User: The target is arsenate reductase from Sphingomonadaceae.

Target sequence: MTVKVERGIRAGMKATIYHNPRCGTSRNALAILEEAGAVVTIVEYLKTPPSRETLARLYAKAGITPRQGLRVKEPAAAALAGAPDDAILDAMAADPILIERPIVKTEKGVVLARPADKVREVL

Starting nanobody, numbered sequentially: QVQLAESGGGLVQPGGSLRLSCSASGGIFGIPYMGWYRQAPGKQRELVASILQIKRVYTNYADSVKGRFTISRDNVEKRVYLEMNNLKPEDTAVYYCNAKRSLDDYWGQGTQVTVSS

Computed backbone of the complex, before any changes:
Amino acid sequence: MTVKVERGIRAGMKATIYHNPRCGTSRNALAILEEAGAVVTIVEYLKTPPSRETLARLYAKAGITPRQGLRVKEPAAAALAGAPDDAILDAMAADPILIERPIVKTEKGVVLARPADKVREVL
Amino acid sequence: QVQLAESGGGLVQPGGSLRLSCSASGGIFGIPYMGWYRQAPGKQRELVASILQIKRVYTNYADSVKGRFTISRDNVEKRVYLEMNNLKPEDTAVYYCNAKRSLDDYWGQGTQVTVSS
């Protein structure tokens, strides 16, 4: 097996994207993963929502709080303005639209790819 | 078809009170986020109050109604209420009940509230 050391040539890097196909940022992040030659697992989180525990681990690995992962454009987010992180996670589990997207996980880490180019931080 | 239905609107004098009620049919009441919006003639629809209930209850109010309006949720009767006190002419609008989750956005037909001498 020939090993390529330089980025962008690394075949077979595994990536998971928590994806909304109707979101431009999410589509752009997926395109960056595909351009990089990643082996991409697409999770349409609105249809197959991650567990509360999975979300907590994703945010921890990304180095962000659940509040930083909250989609503030959603009406319910305003009701959560004073809520603790555990309540925000509970809300996301109950209504996945509250999860800001896309979340990208690779062997190198997790990033909330807004803007989409942040995906490169974990490639 | 699952629907939201508002009631309790009417004509009231300034300083008066009204209680709006919103009932949800089918499975809509299971939606954790419900709210009241209003639209005055020539204006955009605006949030008045919202209630989010999962394990705990969180409420949010427009600045213009804080201290005068109270939103509440009755899970047994499957109703959301808006208690409106110390009503002002600027509260005149059609009031809409809303329930929203992910890909679903449900609205009632609205109930008119008119605050006038």
């Amino acid at each position: 097996m020939t090993v390529k050391v330089e980025r962008g040539i690394r075949a077979g890097m595994k990536a998971t994207i928590y994806h909304n196909p109707r979101c431009g940022t999410s589509r752009n992040a997926l395109a960056i993963l595909e351009e990089a030659g990643a082996v991409v697992t697409i999770v349409e989180y609105l249809k197959t929502p991650p567990s509360r525990e999975t979300l907590a681990r994703l945010y921890a690995k990304a180095g962000i709080t659940p509040r930083q992962g909250l989609r503030v454009k959603e009406p319910a987010a305003a009701a959560l303005a004073g809520a603790p992180d555990d309540a925000i996670l509970d809300a996301m589990a109950a209504d996945p639209i509250l999860i800001e997207r896309p979340i990208v996980k690779t062997e190198k880490g997790v990033v909330l790819a807004r803007p989409a180019d942040k995906v490169r931080e974990v490639l | 078809q699952v629907q939201l239905a508002e009631s309790g609107g009417g004509l009231v004098q300034p300083g008066g009170s009204l209680r709006l009620s919103c009932s949800a049919s089918g499975g809509i009441f299971g939606i954790p986020y419900m709210g009241w919006y209003r639209q005055a003639p020539g204006k955009q629809r605006e949030l008045v109050a919202s209630i989010l209930q999962i394990k705990r209850v969180y409420t949010n109010y427009a600045d213009s109604v804080k201290g005068r309006f109270t939103i509440s949720r009755d899970n047994v009767e499957k109703r959301v209420y808006l208690e409106m006190n110390n009503l002002k002419p600027e509260d005149t609008a059609v009031y809409y009940c809303n329930a929203k989750r992910s890909l679903d956005d449900y609205w009632g037909q609205g109930t008119q509230v008119t605050v006038s001498s």

Every structure and binding outcome here comes from computation, not experiment.

What do the binder mutations Y33P and K100T do together?

Advisor: They are predicted to destabilize the complex severely. In the starting design, Y33 in CDR1 rests against the target's helical P75 and A76, and K100 in CDR3 also meets P75. The mutant has no reliable docked position. Both mutations shorten side chains covering this patch, so neither can be blamed alone.

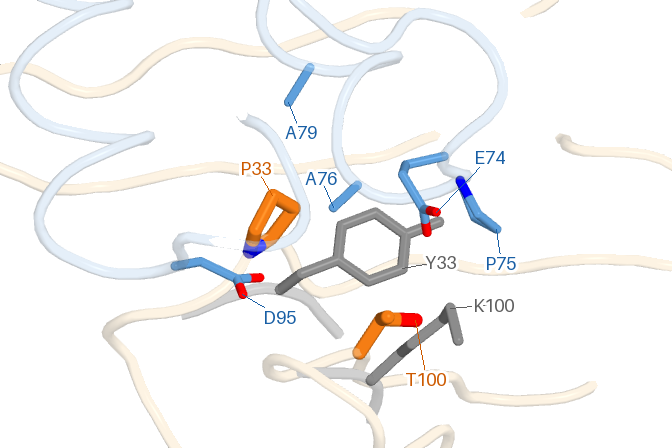
Y33P and K100T near target E74, P75 and A76, with old side chains gray, new ones orange and target residues blue. Dashes in these pictures mark polar contacts in a single prediction; the text counts only contacts that most of the models share.

User: What about Y58M with T59Y, in CDR2?

Advisor: The prediction is essentially unchanged, so the starting design remains the incumbent. Y58 lies across target A79, A83 and A87, while M58 keeps A79 and picks up L80, trading one nonpolar fit for another. Position 59 only grazes A79 with either side chain. Binder R101 also loses its hydrogen bond to the target's A94 backbone.

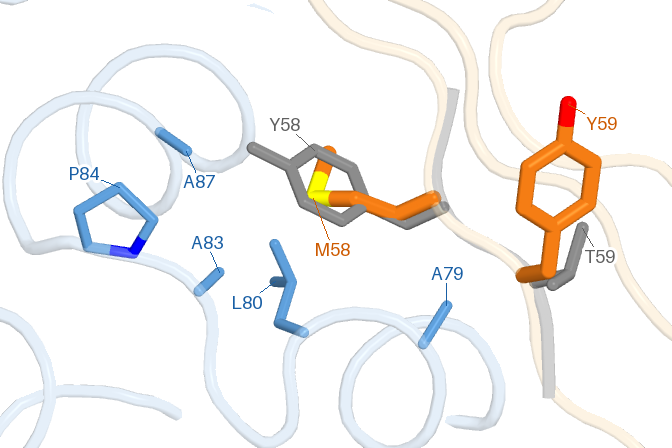
Y58M and T59Y beside target A79, L80, A83 and A87.

User: And Y33N by itself?

Advisor: This mutant underperforms badly in silico and is dropped. The ring's contact with target P75 and A76 gives way to no dependable binding arrangement. A small polar amide is probably a poor cover for proline and alanine.

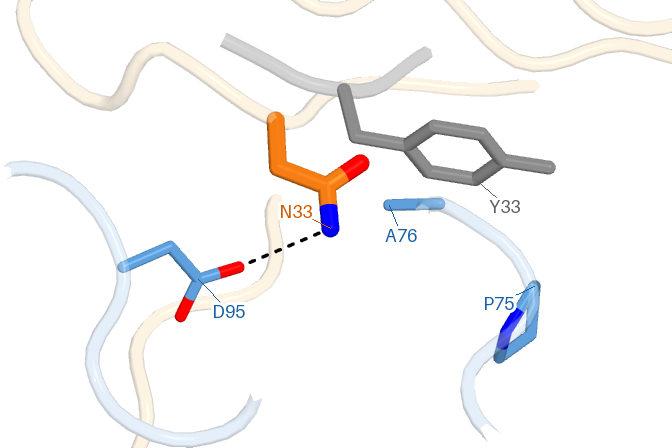
Y33N near target P75, A76 and D95.

User: How does L103Y in CDR3 fare?

Advisor: The modelled interface improves, and this mutant becomes the incumbent. L103 has no consistent partner, whereas Y103 hydrogen-bonds to target N20 and nestles against R22, L46 and I97. Tyrosine seems suited to this mixed patch, offering both a broad ring and a hydroxyl. Elsewhere, binder K100 gains a salt bridge to target E74, while binder R101 loses its bond to the A94 backbone.

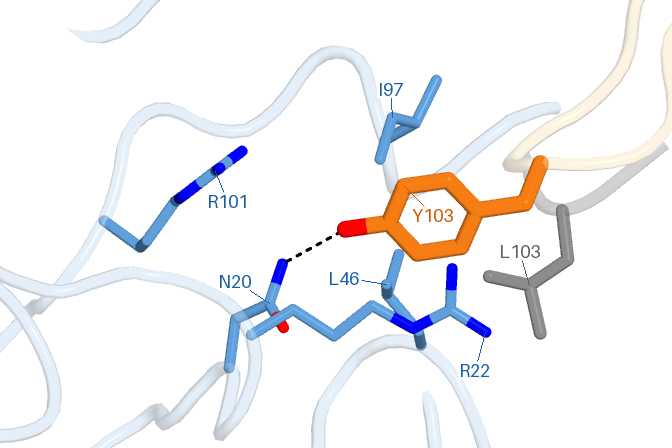
L103Y among target N20, R22, L46 and I97.

User: What happens with S50R plus Y103I?

Advisor: The pair is computed to be strongly unfavorable, so the incumbent stays. The binder docks differently, and I103 keeps none of the tyrosine's contacts. In CDR2, S50 merely brushes target A79; R50 instead forms salt bridges with target D86 and D90 but sits near the target's like-charged R52. Either mutation could drive the loss.

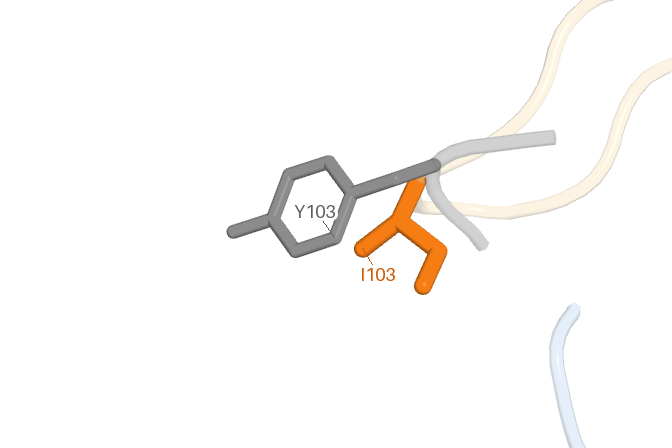
Y103I with the old binder overlaid on the mutant's pose and no target residue close enough to draw.

User: What does Y33K do?

Advisor: It is predicted to destabilize the complex greatly and is set aside. With the ring gone from target P75 and A76, no trustworthy pose emerges. Lysine has length, but a flexible, charged chain probably cannot stand in for a flat aromatic face.

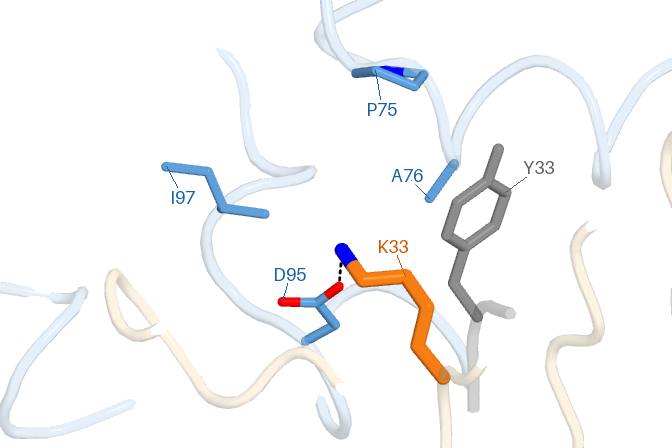
Y33K near target P75, A76, D95 and I97.

User: And S102G in CDR3?

Advisor: It outperforms in silico and joins Y103 in a new incumbent. S102 hydrogen-bonds to target D95 through both backbone and side chain, and G102 keeps only the backbone bond. The contacts don't explain the gain, though glycine may let the loop settle more comfortably.

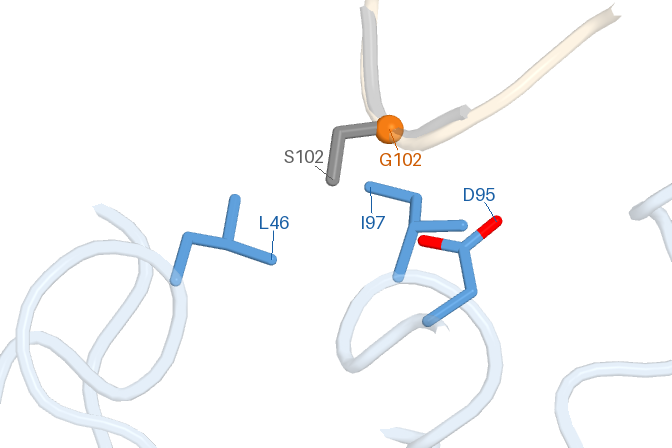
S102G beside target L46, D95 and I97.

User: How about I28T in CDR1?

Advisor: The computed result is about level, and I28 stays. Neither side chain makes lasting contact with the target, which probably explains why the added polarity matters so little.

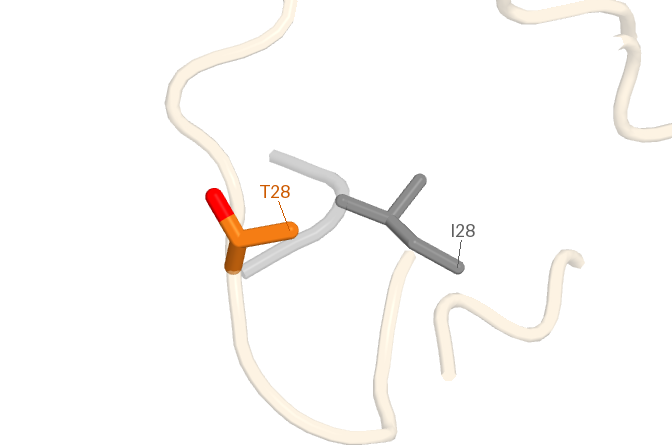
I28T, with no target residue near enough to draw.

User: What of R56I combined with Y103N?

Advisor: The modelled interface deteriorates sharply, and neither mutation is kept. In the incumbent, R56 in CDR2 forms a salt bridge with target D86, and Y103 engages N20, R22, L46 and I97. The mutant cannot be placed with confidence. Isoleucine lacks the charge and asparagine lacks the ring, but their effects cannot be separated here.

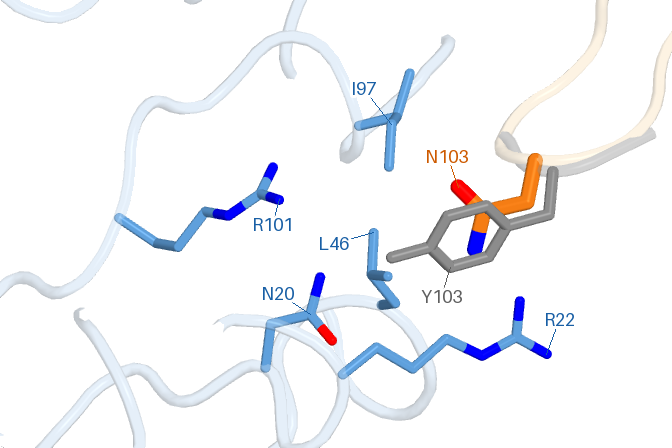
Y103N overlaid on the incumbent's pose, near target N20, R22, L46 and I97.

User: And R56H with Y58H?

Advisor: Together they are computed to be roughly neutral, leaving the incumbent in place. H56 gives up the salt bridge to target D86, and H58 meets A79 and L80 where tyrosine meets A79, A83 and A87. The bridge therefore looks dispensable, which hints that Y103N is the costlier half of the previous mutant.

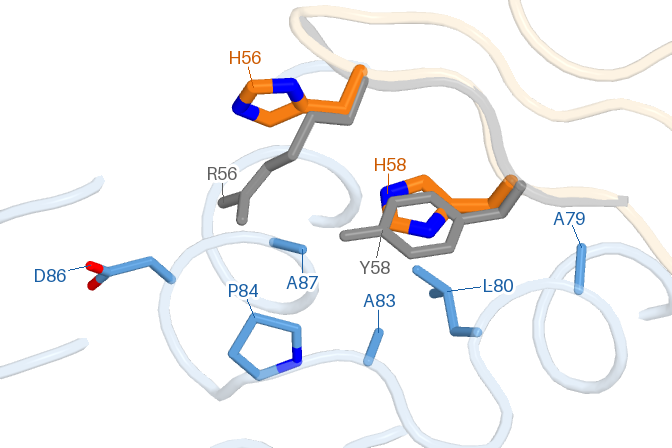
R56H and Y58H near target A79, L80, A83, D86 and A87.

User: What does G102I do?

Advisor: It underperforms by a wide margin in silico, so glycine stays. G102 bonds to target D95 through its backbone, while the mutant finds no convincing pose. With serine workable and glycine preferred, a bulky branched side chain probably crowds this spot or strains the loop.

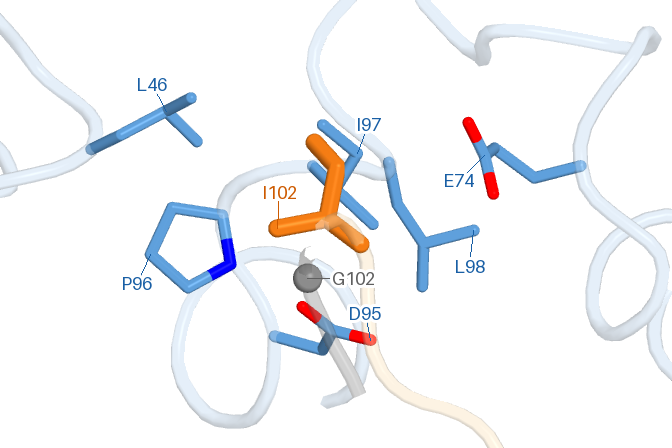
G102I overlaid on the incumbent's pose, near target L46, D95, P96 and I97.

User: How does L52K in CDR2 turn out?

Advisor: It is computed to be highly unfavorable and is discarded. Binder L52 leans on the target's helical L80, and with lysine the docking becomes uncertain. Placing a charge against this nonpolar surface is the likely cost.

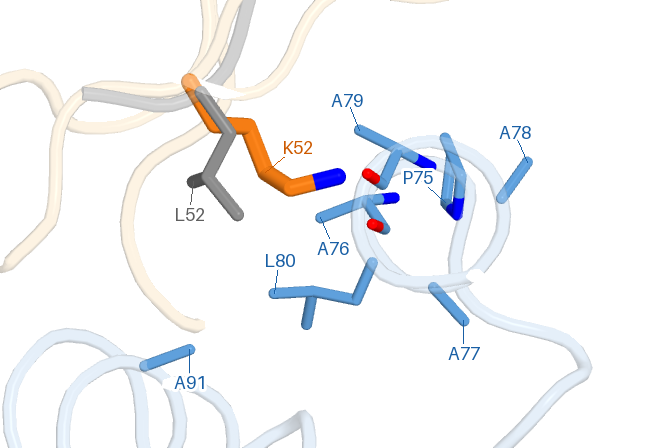
L52K overlaid on the incumbent's pose, near target A76, A79, L80 and A91.

User: And L52S?

Advisor: Serine is also predicted to destabilize the complex heavily, so leucine remains. Again the contact with target L80 gives way to an unresolved pose. Since serine is uncharged, the shared problem seems to be the loss of hydrophobic bulk.

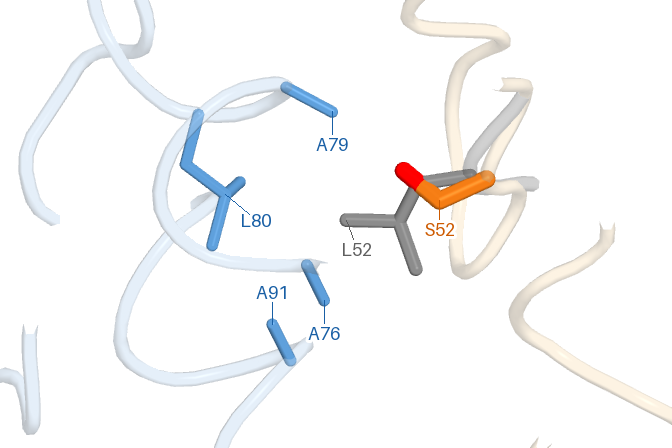
L52S overlaid on the incumbent's pose, near target A76, A79, L80 and A91.

User: What about Y33N now that Y103 and G102 are present?

Advisor: The modelled interface deteriorates markedly, and the incumbent holds. This time there is a defined pose, in which N33 leaves target P75 and A76 to contact and hydrogen-bond with D95. Binder Y58 gains L80, but I54 loses A94, and K100 loses both P75 and its salt bridge to E74. The new hydrogen bond apparently cannot repay the missing ring and the disturbance around it.

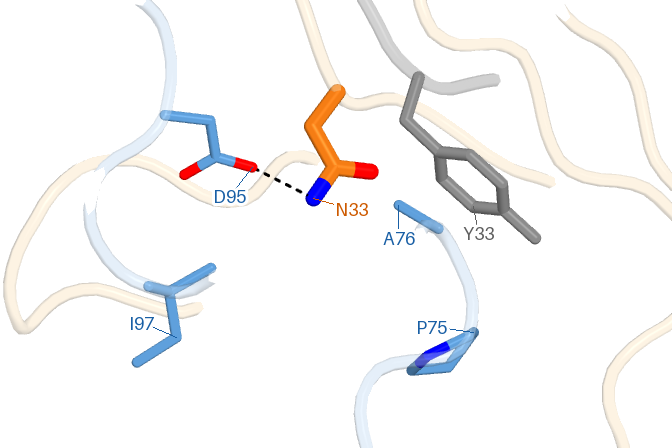
Y33N beside target P75, A76, D95 and I97.

User: What do L52F and I54V do together in CDR2?

Advisor: They are predicted to stabilize the complex, and both carry forward into the new incumbent. Where L52 reaches only target L80, F52 spreads over A76, L80, A91 and L98. V54 keeps D90 but gives up isoleucine's contacts with A91 and A94. Binder Y58 also shifts off A79 and gains L80 and P84. The larger ring plausibly fills a hydrophobic hollow while valine makes room, but neither mutation appears alone, so the credit belongs to the pair.

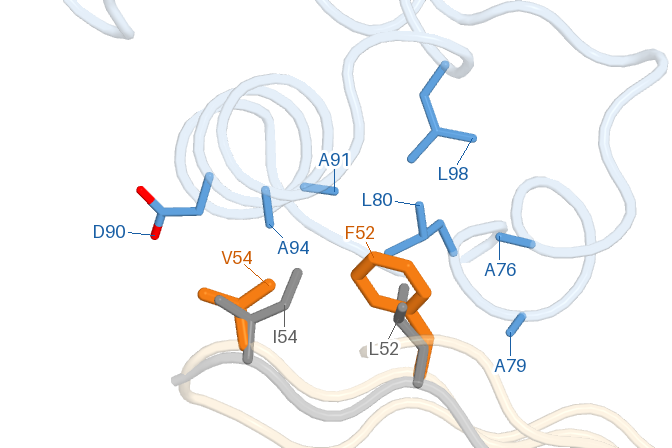
L52F and I54V among target A76, L80, D90, A91, A94 and L98.

User: And K55H, in the same loop?

Advisor: It performs about the same in silico, and K55 is retained. Lysine lies against target D90 and forms a salt bridge with it, whereas histidine only skims it. That ion pair seems to contribute little, perhaps because water competes for both charges.

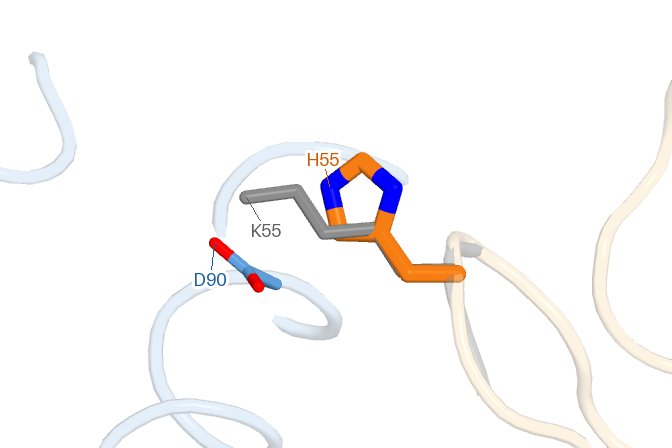
K55H beside target D90.

User: How does Y58I fare?

Advisor: It is computed to be very unfavorable, so tyrosine stays. Y58 covers target L80, A83, P84 and A87, while I58 makes only glancing contact with A79, L80, A83 and A87. Binder Y33 and F52 move onto A79, losing P75 and A76 respectively; N60 loses A78, and K55 approaches the target's positive R52. Methionine and histidine are tolerated in earlier paired mutants, so isoleucine's short, branched shape may be the problem, although the surrounding sequence differs too.

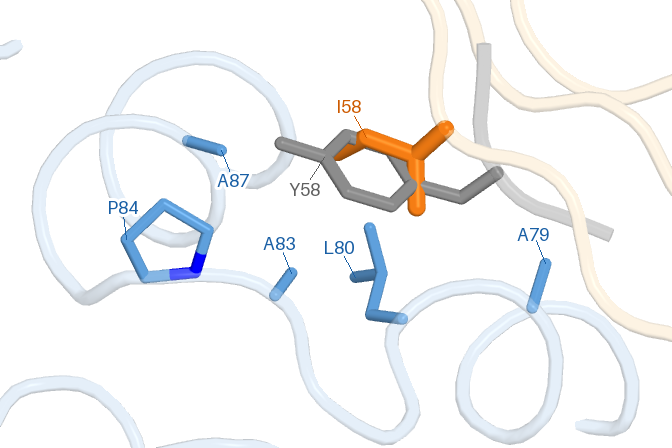
Y58I near target A79, L80, A83, P84 and A87.

User: Which design is best overall?

Advisor: The one carrying L52F, I54V, S102G and L103Y. It far outperforms the starting nanobody in silico, and its interface is predicted with confidence.

Final sequence: QVQLAESGGGLVQPGGSLRLSCSASGGIFGIPYMGWYRQAPGKQRELVASIFQVKRVYTNYADSVKGRFTISRDNVEKRVYLEMNNLKPEDTAVYYCNAKRGYDDYWGQGTQVTVSS

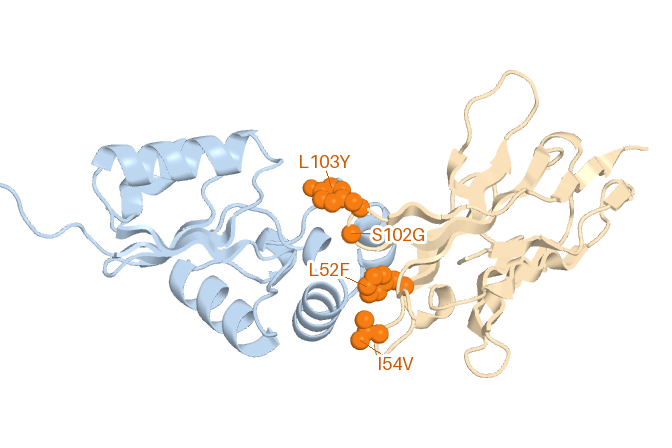
The final complex, with the target pale blue, the binder pale orange and side chains that differ from the start as orange spheres.

User: What does this target want from a binder?

Advisor: The predictions favor aromatic side chains over its largely nonpolar surface: binder Y33 on target P75 and A76, F52 against A76, L80, A91 and L98 with V54 alongside, and Y58 across L80, A83, P84 and A87. In CDR3 they favor glycine at 102, bonding through its backbone to target D95, and tyrosine at 103, bonding to N20 while covering R22, L46 and I97. Binder N60, K100 and R101 complete the modelled interface, though none is tested alone.

The salt bridges from binder positions 55 and 56 appear optional, and position 28 tolerates threonine. The predictions argue against asparagine or lysine at 33, polar or charged residues at 52, and isoleucine at 58 or 102. Replacing Y103 also looks risky, though that evidence comes only from paired mutations.